How a nanobody meets a DUF4102 domain, one edit at a time

The target is a DUF4102 domain-containing protein from Acinetobacter, possibly only one domain of it, and the binder is a nanobody. Structures and binding effects alike are computed, not measured: however plausible, they remain predictions. Residues are numbered sequentially along each chain shown, so the nanobody numbers follow no antibody scheme.

Target sequence: MPKVIISLSDSKIKSVISTHKKSLDRNIKLSDGGSLYLLLDKKDGVYWRFDYVRPITKKRATIAIGVYPAYSLAKARSKRNEFREQLTQNLDPQF
Starting nanobody sequence: QVQLVESGGGLVQAGGSLRLSCAASGRTDSVNIMGWFRQAPGKEREFVAAISYNSVFIYYADSVKGRFTISRDNAKNTVYLQMNSLKPEDTAVYYCAAGEFAYLSSLGTDEFDYWGQGTQVTVSS

Predicted complex (target, then binder):
Amino acid sequence: MPKVIISLSDSKIKSVISTHKKSLDRNIKLSDGGSLYLLLDKKDGVYWRFDYVRPITKKRATIAIGVYPAYSLAKARSKRNEFREQLTQNLDPQF
Amino acid sequence: QVQLVESGGGLVQAGGSLRLSCAASGRTDSVNIMGWFRQAPGKEREFVAAISYNSVFIYYADSVKGRFTISRDNAKNTVYLQMNSLKPEDTAVYYCAAGEFAYLSSLGTDEFDYWGQGTQVTVSS
């Protein structure tokens, strides 16, 4: 069974952003659990995303939450919790 | 699609060392973490170690910390597991695994999308 890993922190995020800026050679994803992740793209963009399966159509979907750091880690986590609650109720967060 | 090929397994006496290698090929630009799991007969596959593409994040199971070292060569898309101070309880099939996230929220098999065929490591007492 998996062990819970220490969640993301701003210091870890900034460290990866700094390393990523040196090359920008690929998309980098940093998981915060519960389908929430940060996408560091090849154009130096840093975006909060949420990946899920739509409850009715069963198709995969992605929600663009906001841009880091203006959209904070805490706000992104709050949005993830809101989306996950909707999904447990068989509601599509993008409906 | 990503293919993973392990090598370096074998038979070794307790206290000895082995170095495992795992080469990735195919669409490796989506692979941001690589690592190792192991499975002894009759047991579930368990996490051993993982390292992110940029080597910023390195993970070890408590049972191997201090004895095993994971490293990678990005030019070769290859990760290595240096296993020192081997014990009979390290006997298992070792599987290379790869996933899309550079930072993991858990160390479960569900975080890894691609798997190798496995290489046997046997540690005799």
């Amino acid at each position: 069974m998996p062990k819970v890993i220490i969640s993301l922190s701003d210091s870890k995020i900034k460290s990866v952003i700094s390393t990523h800026k040196k090359s920008l050679d690929r998309n980098i994803k940093l998981s915060d659990g519960g389908s929430l992740y940060l996408l560091l793209d090849k154009k130096d963009g840093v975006y909060w995303r949420f990946d899920y399966v739509r409850p009715i159509t069963k198709k995969r979907a992605t929600i663009a939450i906001g841009v880091y750091p203006a959209y904070s880690l805490a706000k992104a986590r709050s949005k993830r919790n809101e989306f996950r609650e909707q999904l447990t109720q068989n509601l599509d967060p993008q409906f | 699609q990503v293919q993973l090929v392990e090598s370096g397994g074998g038979l070794v006496q307790a206290g000895g060392s082995l170095r495992l290698s795992c080469a990735a090929s195919g669409r490796t630009d989506s692979v941001n973490i690589m690592g190792w799991f192991r499975q002894a007969p009759g047991k579930e596959r368990e996490f051993v170690a993982a390292i992110s593409y940029n080597s910023v994040f390195i993970y070890y199971a408590d049972s191997v910390k201090g004895r095993f070292t994971i490293s990678r060569d990005n030019a070769k898309n290859t990760v290595y597991l240096q296993m020192n101070s081997l014990k009979p309880e390290d006997t298992a099939v070792y599987y290379c695994a790869a996933g899309e996230f550079a930072y993991l929220s858990s160390l479960g098999t569900d975080e890894f999308d691609y798997w190798g065929q496995g290489t046997q490591v046997t540690v005799s007492s």

In the starting design, CDR3 does most of the work. It runs beside the target strand around Lys29 to Ser31, where binder Ala102 and Tyr103 make backbone hydrogen bonds. Binder Glu100 forms a salt bridge with target Lys29, Phe101 lies on Lys29, Ser31 and Tyr37, and Tyr103 fills a patch made by Ile6, Leu8, Lys12 and Leu30. CDR1 and CDR2 hold the edge: Thr28, Val31, Asn32 and Tyr53 gather around target Arg26, Asn27 and Asp25, while Phe57 rests on Val16. This design is the first reference.

1. The first mutant carries S106N, in CDR3. The edit is predicted to be harmless, and the reference stays as it was. Ser106 makes only slight contact with target Lys3 and Ile5; Asn106 lies more firmly on Lys3. Nearby, binder Leu107 gains contact with Ile6, but Tyr103 loses its hydrogen bond to the Ile6 backbone. These gains and losses may simply offset each other.

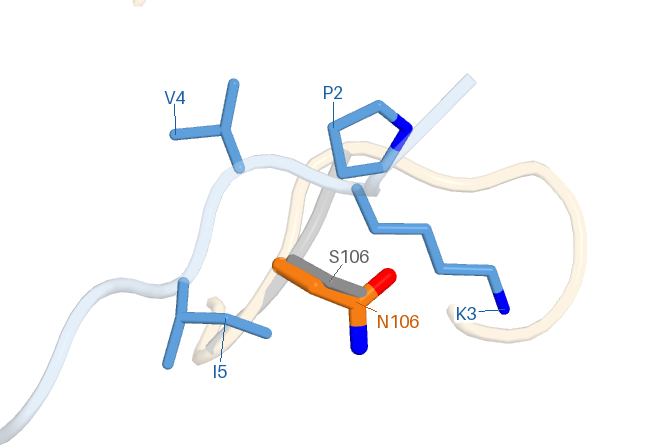
Close-up of S106N, with the old side chain in gray, the new one in orange, and target residues Pro2, Lys3, Val4 and Ile5 in blue. Throughout, dashed lines are the polar contacts of just the one model drawn; only those that persist from model to model count as bonds in the text.

2. Next comes F57P, in CDR2. This edit is predicted to be tolerated, with no real change against the reference, which is kept. Phe57 covers target Val16, whereas Pro57 has no steady contact. Tyr103 also loses its hydrogen bonds to the backbones of Ile6 and Ser7, while binder Asp29 gains a salt bridge with Lys42. That new charge pairing may help make up for the lost aromatic contact.

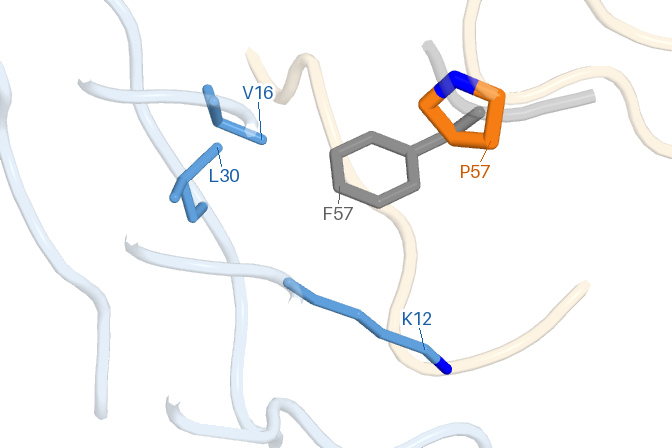
Close-up of F57P, with target residues Lys12, Val16 and Leu30.

3. The third mutant tests S106R, again on the starting design. It is predicted to be neither helpful nor harmful, so the reference does not change. The small, neutral serine gives way to a long, positive side chain near target Lys3, which is also positive. Like charges repel, but any cost may be balanced by a new hydrogen bond from Ser105 to the Gly33 backbone.

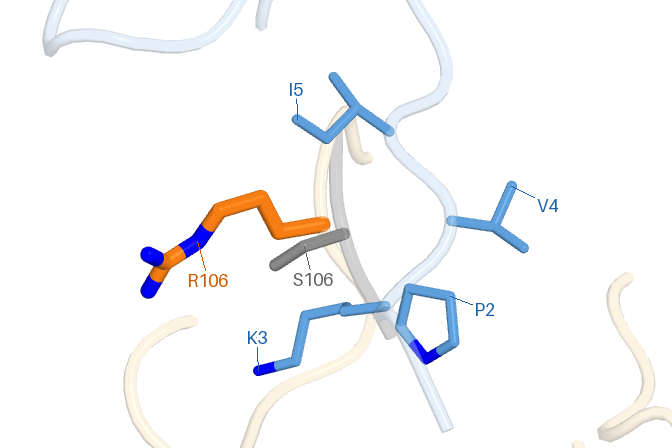
Close-up of S106R, with target residues Pro2, Lys3, Val4 and Ile5.

4. T28E changes a CDR1 residue at the edge of the interface. It is predicted to be harmless, and the reference stands. The backbone of Thr28 hydrogen-bonds to target Arg26; with Glu28 that bond is gone and only a slight contact remains. Glutamate's negative charge could suit Arg26 in principle, but no salt bridge forms in the model.

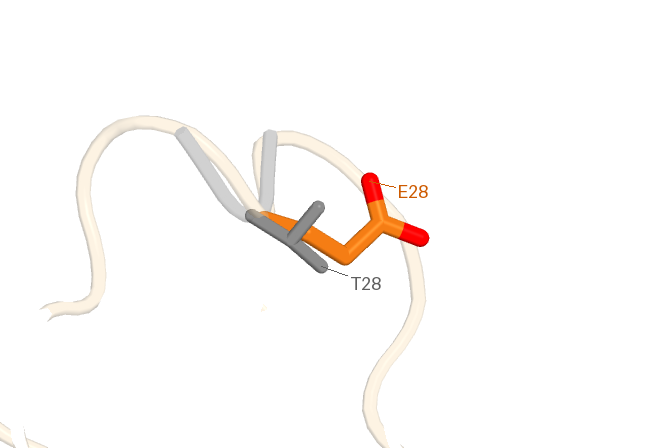
Close-up of T28E, where no target residue is close enough to be drawn.

5. T28S is a gentler edit at the same position, trading threonine for a smaller side chain that keeps the hydroxyl. It too is predicted to be tolerated, leaving the reference in place. The backbone bond to Arg26 is lost again, as is Tyr103's hydrogen bond to the Ile6 backbone. With both mutants level, the bond at position 28 probably contributes little.

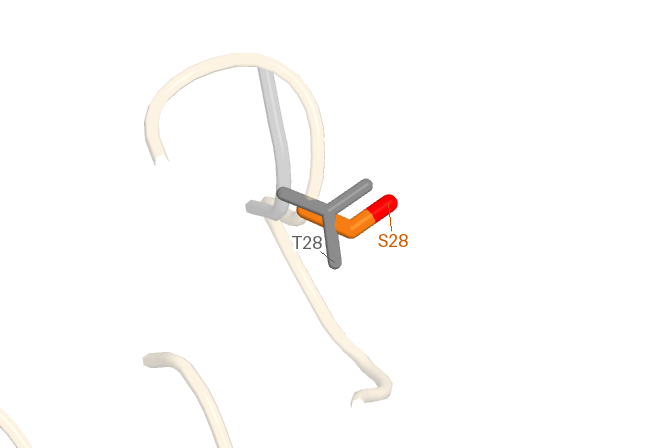
Close-up of T28S, where no target residue is close enough to be drawn.

6. L107E puts a negative charge in CDR3 in place of a greasy side chain. The edit is predicted to be advantageous, and the mutant becomes the new reference. Residue 107 touches target Lys3 only slightly before and after, though glutamate's charge may suit that lysine better. The whole pose shifts, too. Asp29 now pairs with Lys42, Tyr53 hydrogen-bonds to Arg26, and Glu100 gains a backbone bond with Lys29, while Phe57 leaves Val16 and Tyr103 loses its bonds to the Ile6 and Ser7 backbones.

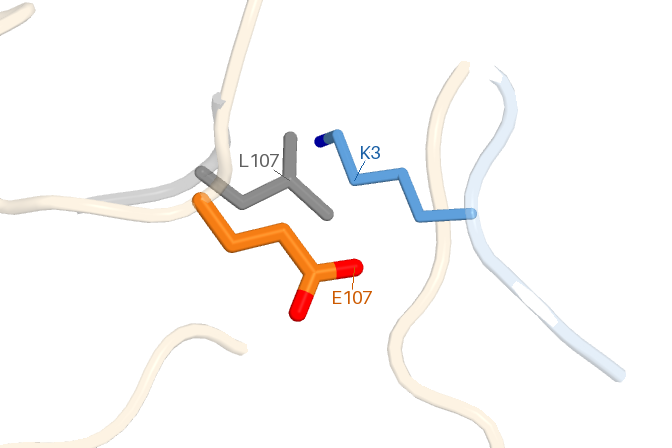
Close-up of L107E, with the old binder laid onto the new pose and target residue Lys3.

7. S106N returns, this time on the reference containing L107E. Here it is predicted to be severely damaging, and the reference is retained. Ser106 has a slight contact with Lys3; for Asn106 the model finds no binding arrangement it can trust, so there are no reliable contacts to interpret. The same edit was neutral beside Leu107, which suggests that its effect depends on the surrounding loop.

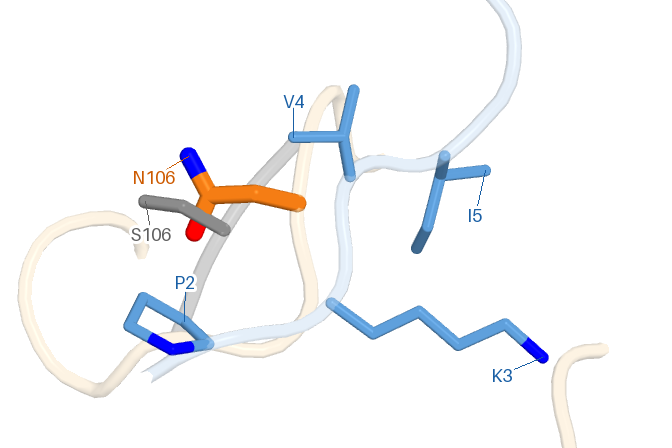
Close-up of S106N in the L107E background, with target residues Pro2, Lys3, Val4 and Ile5.

8. E111R reverses a charge near the end of CDR3. The edit is predicted to be harmful, and the reference remains unchanged. Neither Glu111 nor Arg111 has a steady target contact, but the pose moves. Tyr53 swaps its hydrogen bond from Arg26 to Asp25, Asn54 reaches Thr19 and Val56 reaches Val16, while Asn32 loses Arg26 and Asp29 loses Lys42. The contacts do not settle why this mutant does worse.

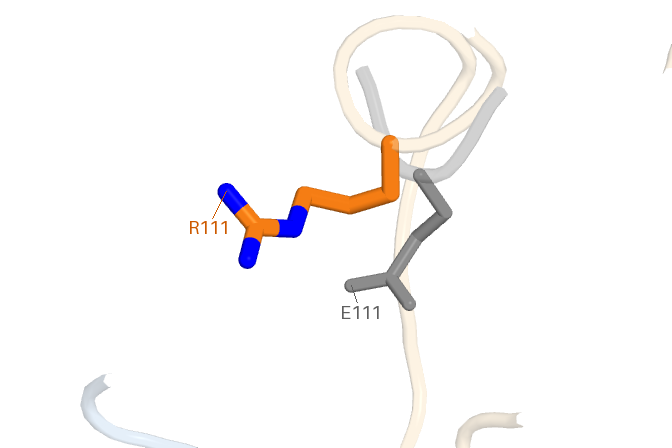
Close-up of E111R, with the old binder laid onto the new pose and no target residue close enough to be drawn.

9. Y103Q replaces the central aromatic residue of CDR3 with a polar one. It is predicted to be damaging, so the reference stays. Gln103 still touches Ile6 and Leu30 and keeps a hydrogen bond to the Ser31 backbone, but it loses the contact with Lys12. Around it, Asn32 and Tyr53 lose their bonds to Arg26, though Tyr53 turns to Asp25. Glutamine probably covers this largely greasy patch less well than tyrosine's ring.

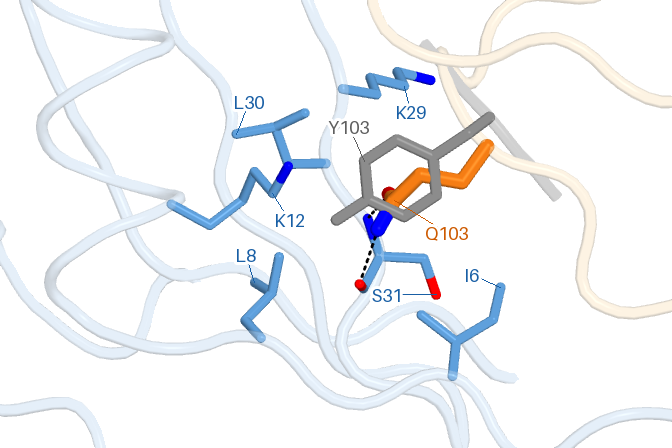
Close-up of Y103Q, with target residues Ile6, Leu8, Lys12, Lys29, Leu30 and Ser31.

10. Y53L removes an aromatic ring and its hydroxyl from CDR2. The prediction is that this edit is harmful; the reference is not replaced. Leu53 still lies against target Arg26 but cannot make the hydrogen bond that Tyr53 had, a likely part of the cost. New contacts elsewhere, including Tyr59 on Ile5, Tyr103 on Leu8 and an Asp62 salt bridge with Lys3, do not rescue it.

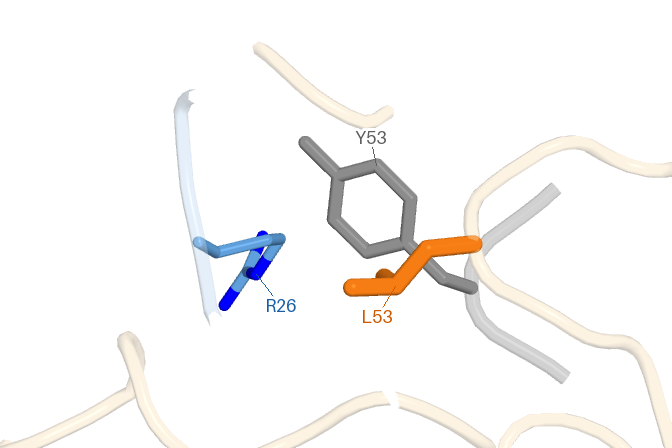
Close-up of Y53L, with target residue Arg26.

11. Y59R exchanges an aromatic CDR2 residue for a long, positive one. This edit is predicted to be strongly advantageous, and the mutant, carrying both L107E and Y59R, is the new reference. Tyr59 has no steady contact, while Arg59 lies along target Ile6, perhaps through the greasy part of its chain. The pose shifts as well: Val56 now meets Val16 and Thr19, and Ala102 meets Ile28. Bonds from Thr28 and Asn32 to Arg26 and the Asp29 pairing with Lys42 are lost, so the gain cannot be pinned on one contact.

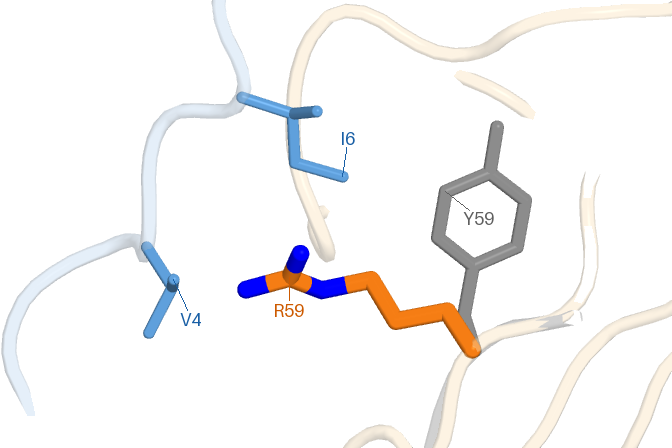
Close-up of Y59R, with the old binder laid onto the new pose and target residues Val4 and Ile6.

12. G108A adds a single methyl group to CDR3. It is predicted to be severely damaging, and the reference is kept. Gly108 only grazes Lys3, while Ala108 presses on Pro2. Next door, Glu107 slides from Val4 to Ile5 and loses its backbone bond with Val4, and Asp110 loses its salt bridge with Lys3. Even this small addition seems to disturb a closely fitted loop.

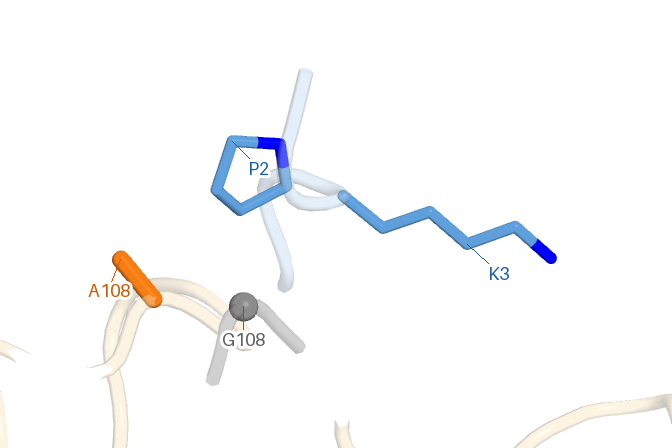
Close-up of G108A, with target residues Pro2 and Lys3.

13. E100P takes away a charged side chain in CDR3. The edit is predicted to be damaging, and the reference holds. Glu100 forms a salt bridge with target Lys29; uncharged Pro100 cannot, and contact there becomes slight. Val56 also loses Val16 and Thr19, and Arg59 moves from Ile6 to Ile5, close to the like charge of Lys3. Loss of the charge pairing is a likely contributor.

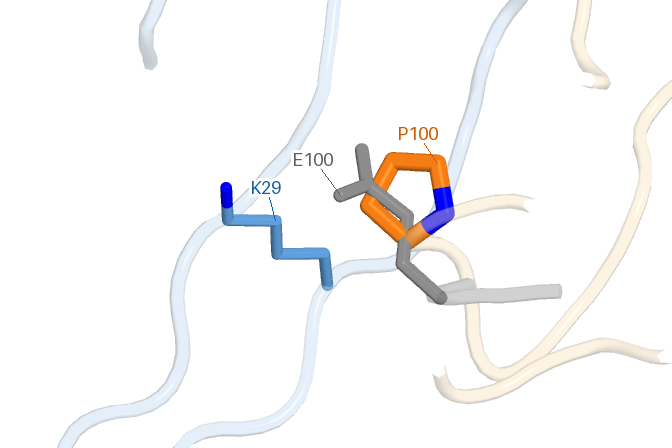
Close-up of E100P, with target residue Lys29.

14. S106L places a larger, greasy side chain at position 106. It is predicted to be severely harmful, and the reference is unchanged. Ser106 now lies against Lys3 and Ile5, but with Leu106 the model gives no dependable pose, so no replacement contacts can be read. Leucine's extra bulk may be hard to fit here.

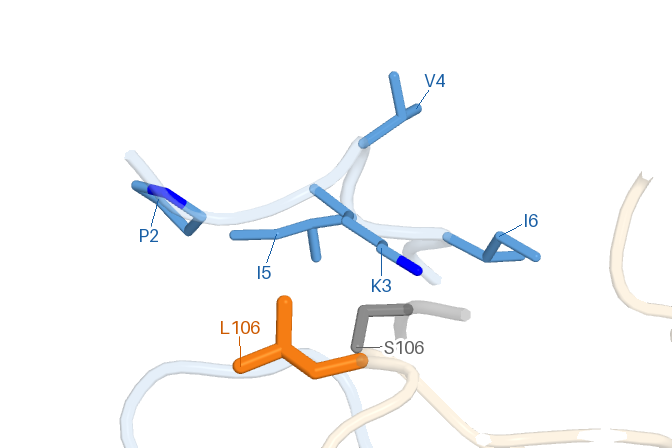
Close-up of S106L, with target residues Pro2, Lys3, Val4, Ile5 and Ile6.

15. S105F swaps a small polar residue for a large aromatic one. The edit is predicted to be severely damaging, so the reference persists. Ser105 hydrogen-bonds to target Ser31 and touches Ser31 and Asp32. Phe105 keeps the backbone bond with Ile6, adds one with Ile5 and reaches Val4, Ser7, Asp32 and Gly33, but it cannot replace the serine's side-chain bond. Val56 and Arg59 also lose their contacts with Val16, Thr19 and Ile6. More contact at one residue does not offset the disruption around it.

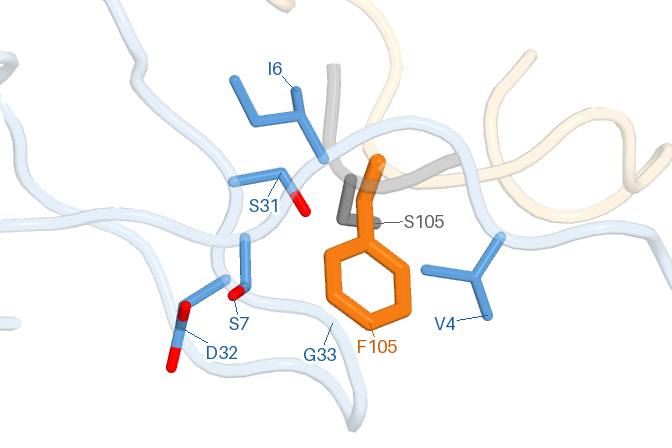
Close-up of S105F, with target residues Val4, Ile6, Ser7, Ser31, Asp32 and Gly33.

16. S106Y brings a bulky aromatic ring to position 106. It is predicted to be severely harmful, and the reference stays. Tyr106 leaves Lys3 and Ile5 for Pro2. Asn32 gains a hydrogen bond to the Asn27 backbone and Tyr103 gains contact with Ile6, yet neither compensates. Size is again a plausible problem.

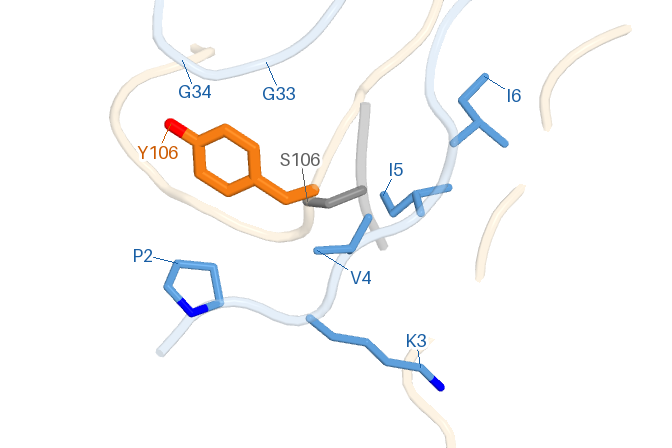
Close-up of S106Y, with target residues Pro2, Lys3, Val4, Ile5, Ile6, Gly33 and Gly34.

The overall best is therefore the mutant combining L107E and Y59R, predicted to bind far better than the starting design.

Final nanobody sequence: QVQLVESGGGLVQAGGSLRLSCAASGRTDSVNIMGWFRQAPGKEREFVAAISYNSVFIRYADSVKGRFTISRDNAKNTVYLQMNSLKPEDTAVYYCAAGEFAYLSSEGTDEFDYWGQGTQVTVSS

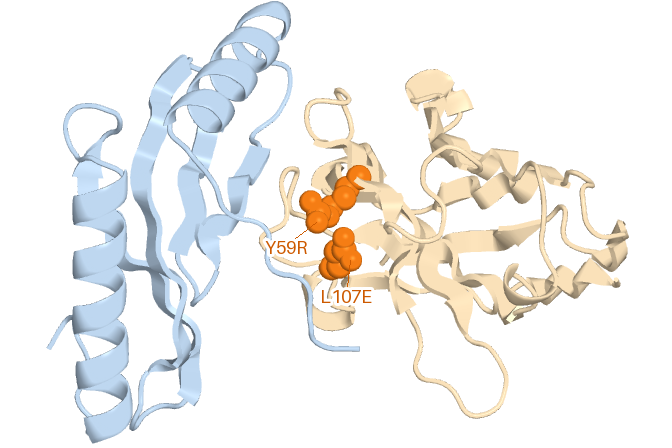
The whole final complex, with the target in pale blue, the binder in pale orange, and the side chains that differ from the start as orange spheres.

What does this target want from a binder? The predictions favor a CDR3 that runs along the Lys29 to Ser31 strand and places acids near lysines: Glu100 for Lys29 and Asp110 for Lys3. Position 103 favors tyrosine over glutamine against the patch of Leu8, Lys12, Val16 and Leu30, and position 53 favors tyrosine over leucine beside Asp25 and Arg26.

Small residues suit the tight part of CDR3: serine at 105 and glycine at 108. Serine is also the safest choice at 106, where asparagine and arginine are tolerated in the starting design, but asparagine, leucine and tyrosine all fail badly in later backgrounds. Arginine was not retried there.

Glutamate at 107 and arginine at 59 are both favored, though each arrives with a shifted pose, so the exact reason stays open. Position 28 is forgiving, and Phe57 was replaceable in the starting design. What to avoid is bulk at 105, 106 or 108, loss of the acid at 100, and charge reversal at 111, even though that last residue has no steady contact of its own.